Target, an AsnC family transcriptional regulator from an Oceanospirillaceae bacterium: MAYFVDAKDQAIISLLQKDGRMFVQDMAKVLNLTRATVTKRMAKLEAEGVITGYTAVVRNDFFDKKIRGWVMIVAVPNMEEEAIAQMKLITEISKIYTTNGKWDLTAEIRASDLEGFDRALSKIRQVAGIETTETNLLLSSRIGA

Starting minibinder: MSEEEIRRMYEEADRYKERIRRLLERGEDEEADRELMRLYRRLMGRLRANLDNPDLAELFQSIKQFQRRGFRILRERARRRNQ

Modelled complex:
Amino acid sequence: MAYFVDAKDQAIISLLQKDGRMFVQDMAKVLNLTRATVTKRMAKLEAEGVITGYTAVVRNDFFDKKIRGWVMIVAVPNMEEEAIAQMKLITEISKIYTTNGKWDLTAEIRASDLEGFDRALSKIRQVAGIETTETNLLLSSRIGA
Amino acid sequence: MSEEEIRRMYEEADRYKERIRRLLERGEDEEADRELMRLYRRLMGRLRANLDNPDLAELFQSIKQFQRRGFRILRERARRRNQ
Repeated sequence: MAYFVDAKDQAIISLLQKDGRMFVQDMAKVLNLTRATVTKRMAKLEAEGVITGYTAVVRNDFFDKKIRGWVMIVAVPNMEEEAIAQMKLITEISKIYTTNGKWDLTAEIRASDLEGFDRALSKIRQVAGIETTETNLLLSSRIGA
Repeated sequence: MSEEEIRRMYEEADRYKERIRRLLERGEDEEADRELMRLYRRLMGRLRANLDNPDLAELFQSIKQFQRRGFRILRERARRRNQ
């Protein structure tokens, strides 16, 4: 990690993360920097691989109307890995994380409809070693996808 | 929870960890499994109920990591015995 990202670089990155098409002159104005400075810093962030690219972010459900949710899970410790292995077999689960807080695992469910979502939850609850689940549907995105 | 109660929970956790470490070193895997589960049953419910206290949250995280490491070791040994 030879390259240092300073406070001005971090501010530029923050603006671009919210609007990757923000005009250089608008960033310069917001940050009280010259356009030349913003342009130079952006070019260096790109060249050093700190900014790896830009892309269009599309709502996940725009072309494919998936129902998404997160399941938080408390698992019996000696069955945690077995539970993970069984959860990997559930088609609707797209992500599984181990967590270090109140919950032991979290999973993302992506289903074609609410019935599919409910089936995935039922499969999760039947996995041996899962003690408690709490589920939240992901409704609307306020930033990102 | 009082500072004394918190200290006692840390001491109890340390005693469990030391016993479990020794059991694992001696290859007493079934007893290590039982002691890991005893640690869980004795402390984790109480700790989970009190995570707004930074000292208890730290202890909770420490025990969770210890248990994950311990059960990983036991699973790997069981797998090798079945090969």

All structures and binding changes here are computed predictions, not laboratory measurements.

## Trial 1

Problem: The starting design is our baseline. Its F60 touches target K102, and F71 rests against target P77 and N78. Its R68 forms a salt bridge with target E80 and hydrogen-bonds to the T99 and D104 backbone. Does F60I+R68L+F71M weaken or strengthen the association?

Solution: The prediction is that it weakens it greatly, leaving no reliable placement. Leucine cannot make arginine's polar contacts, a plausible cause, though no swap is isolated.

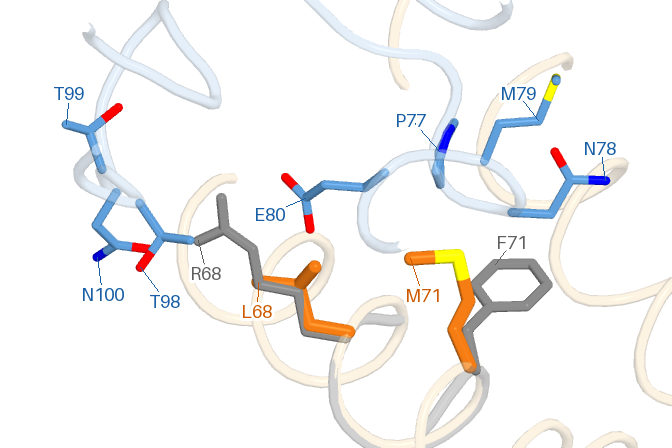
R68L+F71M overlaid on the baseline pose, with old side chains gray, new ones orange, and target residues including P77, E80 and T99 blue. Throughout, dashed lines are the polar contacts of just the one model drawn; only those that persist from model to model count as bonds in the text.

## Trial 2

Problem: Binder Y40 touches target P77 and hydrogen-bonds to E131. Binder R48 lies against target V74 and K102, bonds to the K102 backbone and pairs with D104. Is Y40G+R48G harmful or helpful?

Solution: Very harmful, apparently, and the modelled arrangement becomes uncertain. Glycine removes both side chains and may also loosen the binder's second helix.

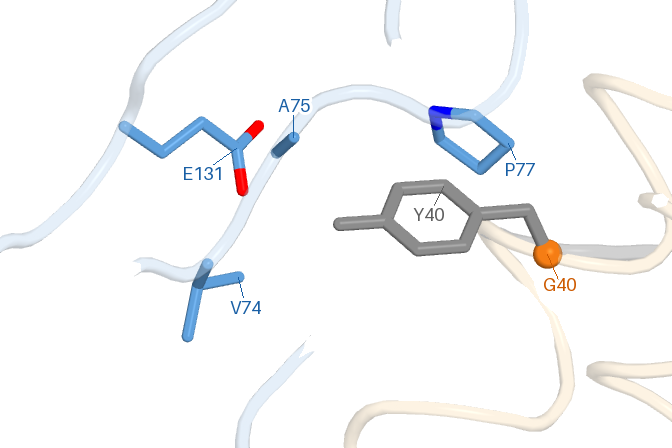
Y40G overlaid on the baseline pose, near target P77 and E131.

## Trial 3

Problem: On the binder's third helix, F60 meets target K102, Q61 meets N100, and R68 pairs with E80. Is F60I+Q61M+R68H a gain-of-affinity change?

Solution: No, predicted affinity falls sharply, and no dependable pose emerges. Histidine, shorter and mostly uncharged, probably cannot replace arginine, although the other swaps may contribute.

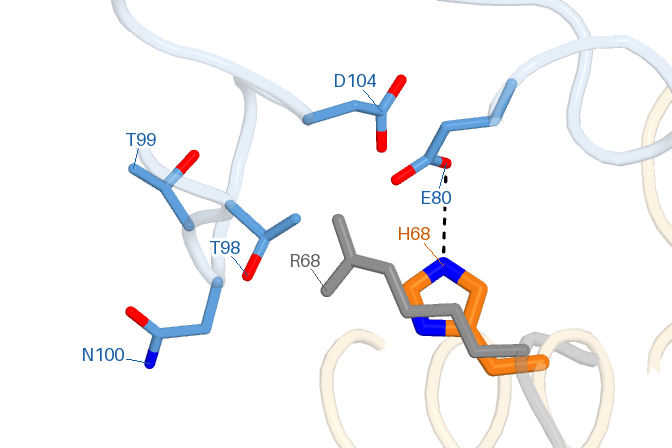
R68H near target E80, T99 and D104.

## Trial 4

Problem: Binder Y40 and F71 both lean on target P77, with Y40 also bonding to target E131. What happens to binding in Y40W+F71Y?

Solution: It is predicted to stay put, and the baseline stands. W40 loses the hydrogen bond but contacts target V76, P77 and E131, while Y71 keeps target P77 and N78. This patch seems to accept different aromatic rings.

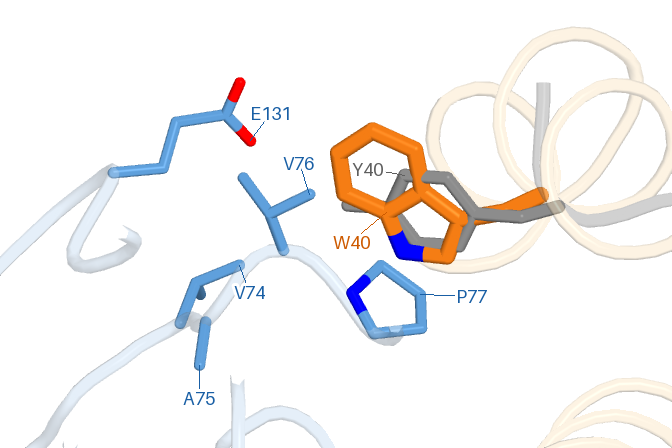
Y40W near target V76, P77 and E131.

## Trial 5

Problem: Binder R68 pairs with target E80, and F71 covers target P77 and N78. Would R68E+F71N bind more weakly than the baseline, or more strongly?

Solution: Far more weakly, by prediction, with no trustworthy contacts to inspect. Glutamate likely repels target E80, and asparagine offers the proline little nonpolar surface.

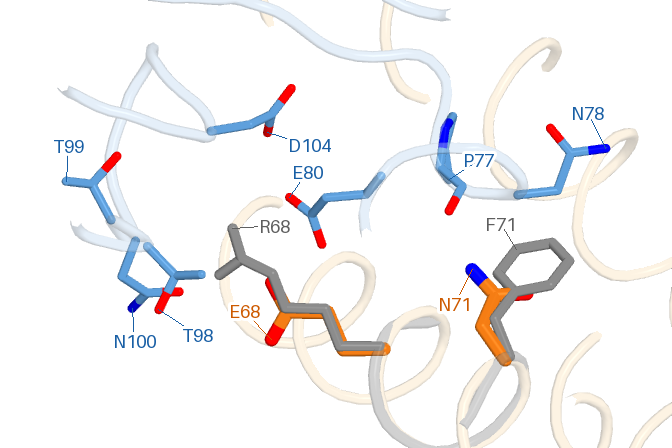
R68E+F71N overlaid on the baseline pose, near target P77, N78 and E80.

## Trial 6

Problem: Binder F60 contacts target K102, Q65 grazes target N100, and R68 holds target E80 and nearby backbone. Does F60W+Q65R+R68Y weaken or strengthen the association?

Solution: It weakens the computed association severely, and the pose is unresolved. An arginine at 65 seemingly cannot make up for losing R68, though tryptophan's bulk could also hurt.

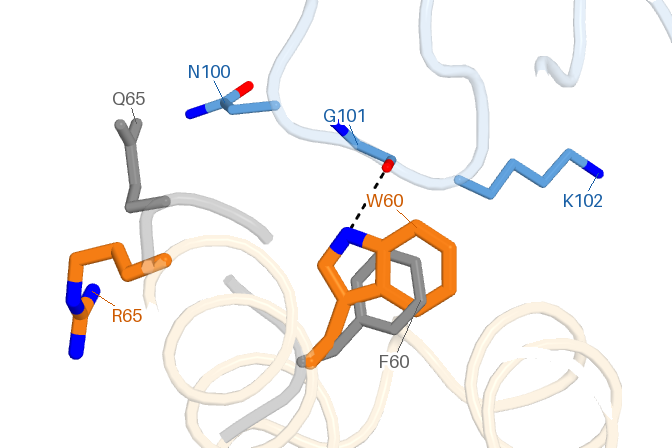
F60W+Q65R near target N100, G101 and K102.

## Trial 7

Problem: Binder R48 and K64 both form salt bridges with target D104. K64 also bonds to the target's G101 and W103 backbone, while F60 touches target K102. Is R48F+F60Q+K64H harmful or helpful?

Solution: Very harmful, the prediction suggests. The binder finds no convincing position, perhaps because the positive charges around target D104 are gone.

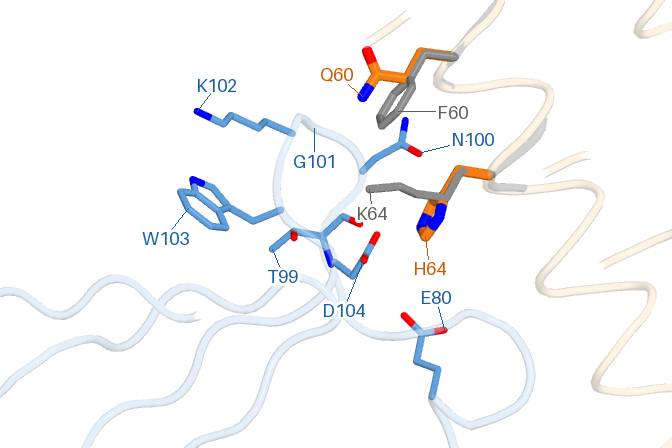
K64H+F60Q overlaid on the baseline pose, near target G101 through D104.

## Trial 8

Problem: Binder D33 skims target N78, Q61 touches target N100, and F71 covers target P77 and N78. Is D33A+Q61L+F71Y a gain-of-affinity change?

Solution: No, predicted affinity is about unchanged, so the swaps are not kept. A33 makes no lasting contact, while L61 and Y71 retain their predecessors' partners. The aspartate looks dispensable here.

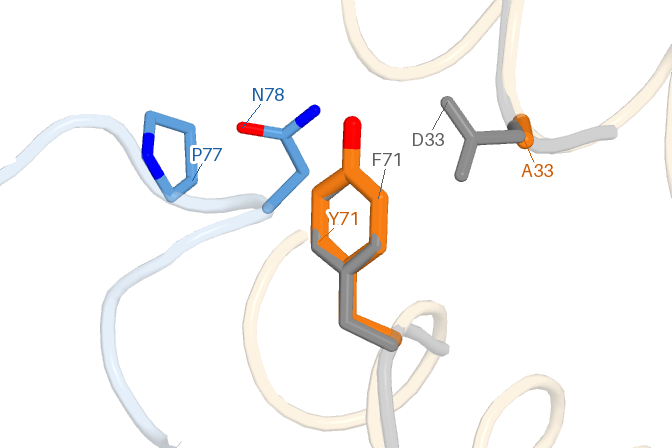
F71Y+D33A near target P77 and N78.

## Trial 9

Problem: Binder L56 and A57, early in the third helix, have no persistent contact with the target. What happens to binding in L56A+A57Y?

Solution: It likely goes up, according to the prediction, and this variant becomes the baseline. A56 stays out of contact, and Y57 only brushes target G101. The ring may extend the interface, but so light a contact hardly explains the gain.

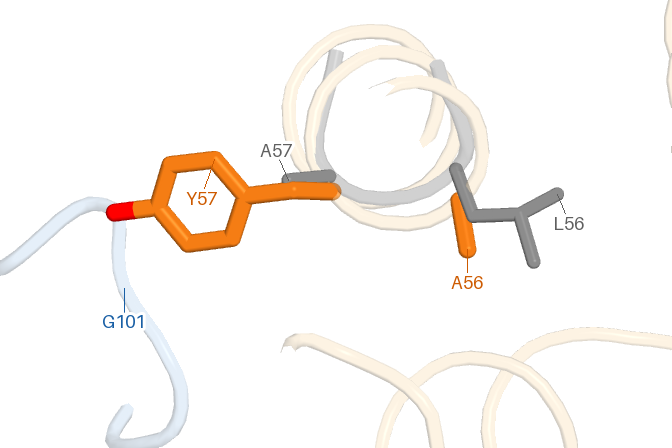
A57Y+L56A with target G101.

## Trial 10

Problem: L51, in a binder loop, rests against target K102, and F71 against target P77 and N78. Would L51K+F71L bind more weakly than the new baseline, or more strongly?

Solution: Much more weakly is the expectation, with no credible pose. Lysine may repel target K102, and leucine may cover the proline less well than a ring does.

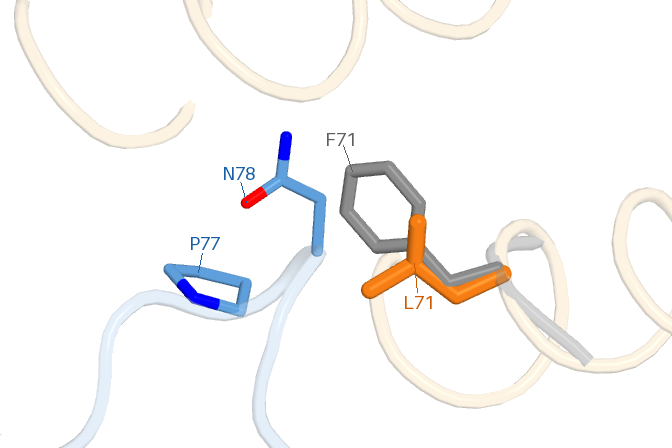
F71L overlaid on the baseline pose, near target P77 and N78.

## Trial 11

Problem: Binder Q61 now both touches target N100 and bonds to its backbone, while F71 covers target P77 and N78. Does Q61K+F71I weaken or strengthen the association?

Solution: It weakens the modelled association greatly. K61 only grazes target N100, and I71 keeps N78 but loses P77. These losses presumably outweigh new contacts from binder D33 to target N78 and binder Y40 to target E131.

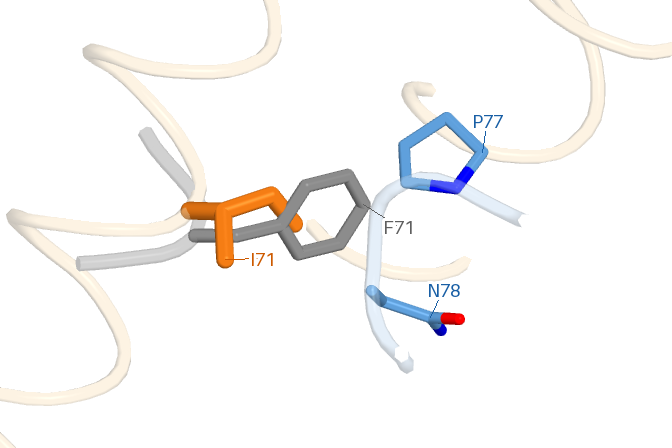
F71I near target P77 and N78.

## Trial 12

Problem: Binder R48 and K64 both pair with target D104 and bond to the backbone of the loop before it. Is R48E+K64R harmful or helpful?

Solution: Apparently very harmful to predicted binding, and the placement is unreliable. E48 would put like charges together at target D104, and R64, though still positive, may not fit where lysine does.

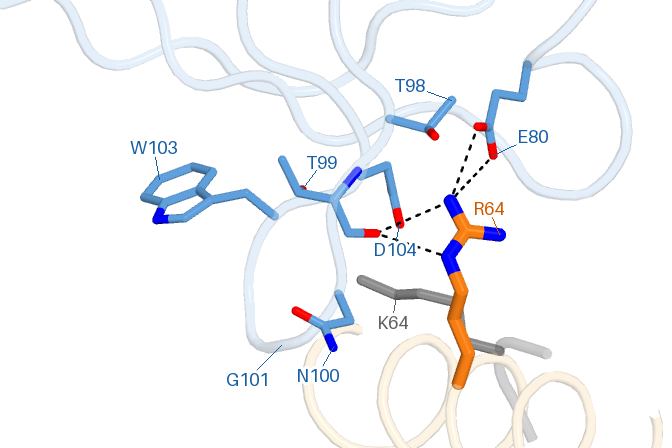
K64R near target G101, W103 and D104.

## Trial 13

Problem: Binder Y40 touches target P77 and bonds to E131, while binder L51 meets target K102. Is Y40L+L51Y a gain-of-affinity change?

Solution: No, it reduces computed affinity steeply. L40 keeps target P77 but loses E131. Y51 contacts target G101 and K102 and bonds to the N100 backbone. Since tryptophan is tolerated at 40, losing the large ring may matter more than losing the hydrogen bond, though Y51 could share the blame.

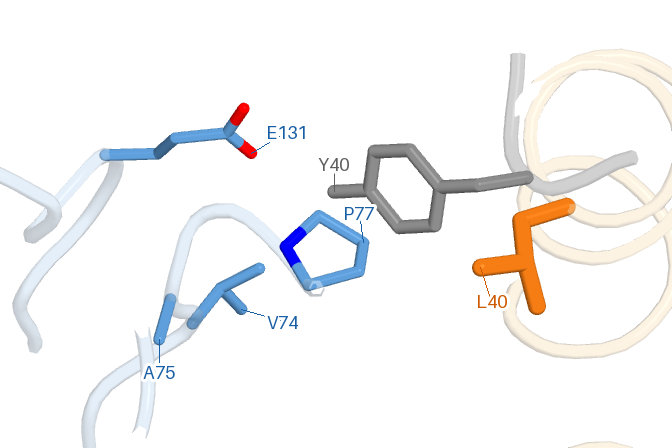
Y40L near target P77 and E131.

## Trial 14

Problem: Binder Y40 engages target P77 and E131, and binder L51 and F60 both touch target K102. What happens to binding in Y40A+L51E+F60L?

Solution: It is expected to go far down, and no clear pose remains. Glutamate might seem a good partner for target K102, but any attraction is probably outweighed by lost nonpolar packing.

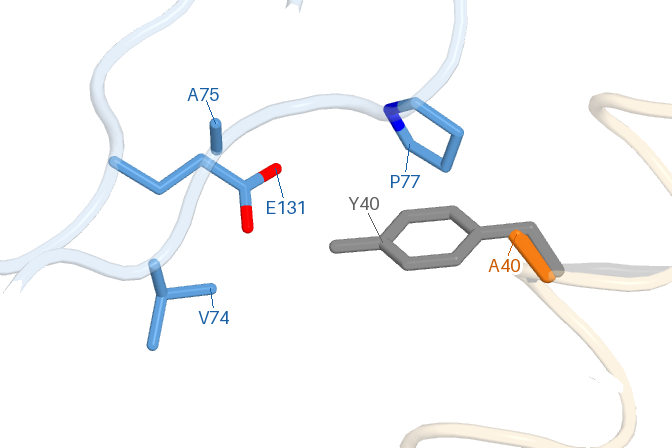
Y40A overlaid on the baseline pose, near target P77 and E131.

## Trial 15

Problem: Binder F60 touches target K102, S62 has no stable contact, and Q67 just reaches target P77. Would F60V+S62E+Q67L bind more weakly than the baseline, or more strongly?

Solution: Probably neither. Predicted binding is roughly equal, so the baseline stays. V60 skims target G101, E62 remains unengaged, and L67 settles against target P77. Binder Y57 and K64 gain contacts while R48, Q61 and R68 lose some, so the effects may cancel.

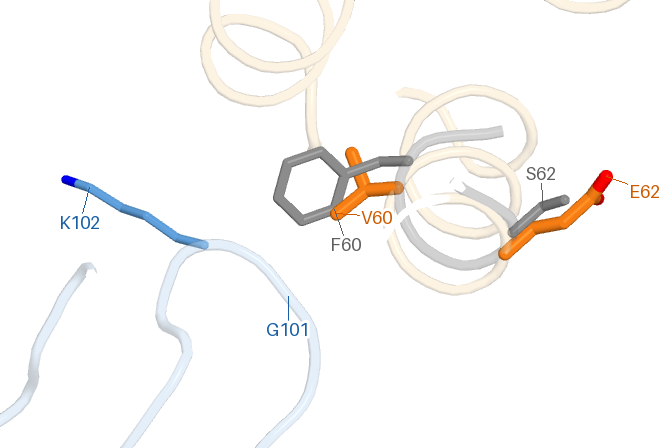
F60V+S62E with target G101 and K102.

## Trial 16

Problem: Binder M37, on the second helix, lies along target V76, P77 and N78, and F60 meets target K102. Does M37F+F60W weaken or strengthen the association?

Solution: It weakens it drastically in the prediction, leaving the geometry in doubt. Both swaps add rigid bulk, which may crowd the target's loops.

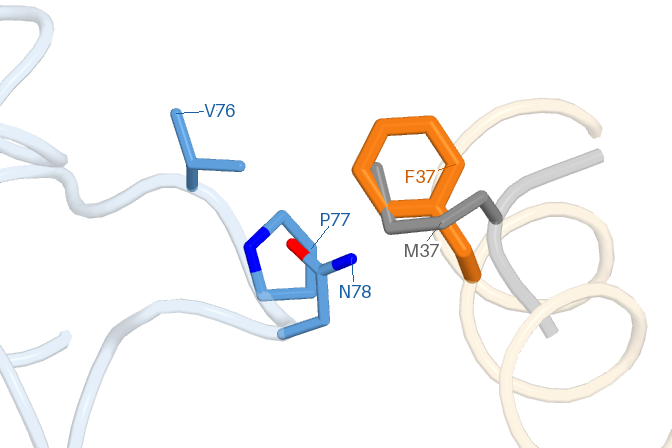
M37F near target V76, P77 and N78.

## Trial 17

Problem: Binder Q61 touches target N100 and bonds to its backbone, Q65 now makes no regular contact, and Q67 grazes target P77. Is Q61N+Q65A+Q67L harmful or helpful?

Solution: Helpful, the prediction suggests, and it becomes the baseline. N61 bonds to the target's G101 backbone, L67 rests on target P77, and A65 stays clear. Binder Y57 settles onto target G101 as F60 leaves target K102. The shorter amide may suit this loop, and leucine the proline, but L67 also appears in the neutral trial 15, and no swap earns the credit alone.

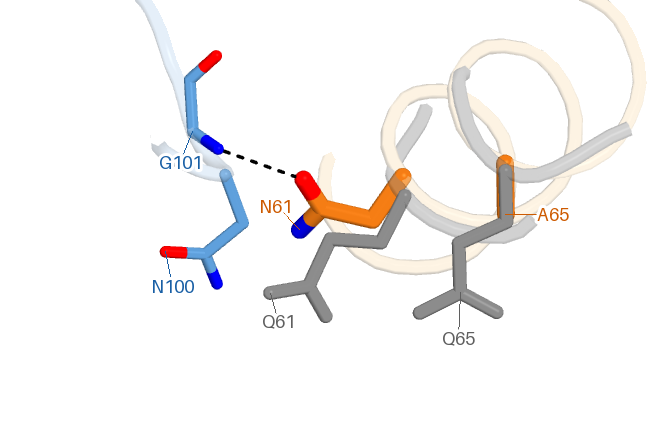
Q61N+Q65A with target N100 and G101.

## What the target wants

The best design carries L56A+A57Y+Q61N+Q65A+Q67L and is predicted to bind far better than the start: MSEEEIRRMYEEADRYKERIRRLLERGEDEEADRELMRLYRRLMGRLRANLDNPDAYELFNSIKAFLRRGFRILRERARRRNQ

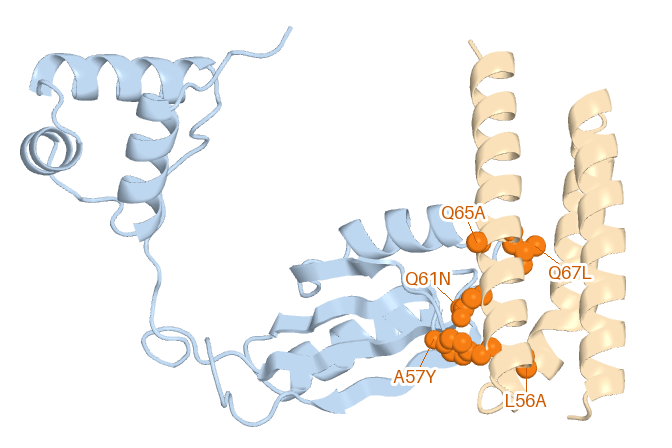
The final complex, with the target pale blue, the binder pale orange and changed side chains as orange spheres.

The predictions favor long, positive hydrogen-bond donors at binder R48, K64 and R68. These reach the target backbone between T99 and D104, with K64 pairing with target D104 and R68 with target E80. Every variant replacing any of them fares far worse, though always with other swaps present.

Around target P77, they favor aromatic rings at binder 40 (tyrosine or tryptophan) and 71 (phenylalanine or tyrosine), alongside M37 and L67. Near target G101 and K102, they favor the binder combination of L51, Y57 and N61, with F60 apparently replaceable by valine in one setting.

They argue against acidic residues at binder 48 or 68, nonaromatic ones at 40 or 71 and, more tentatively, charge at 51 or extra bulk at 37, 51 or 60.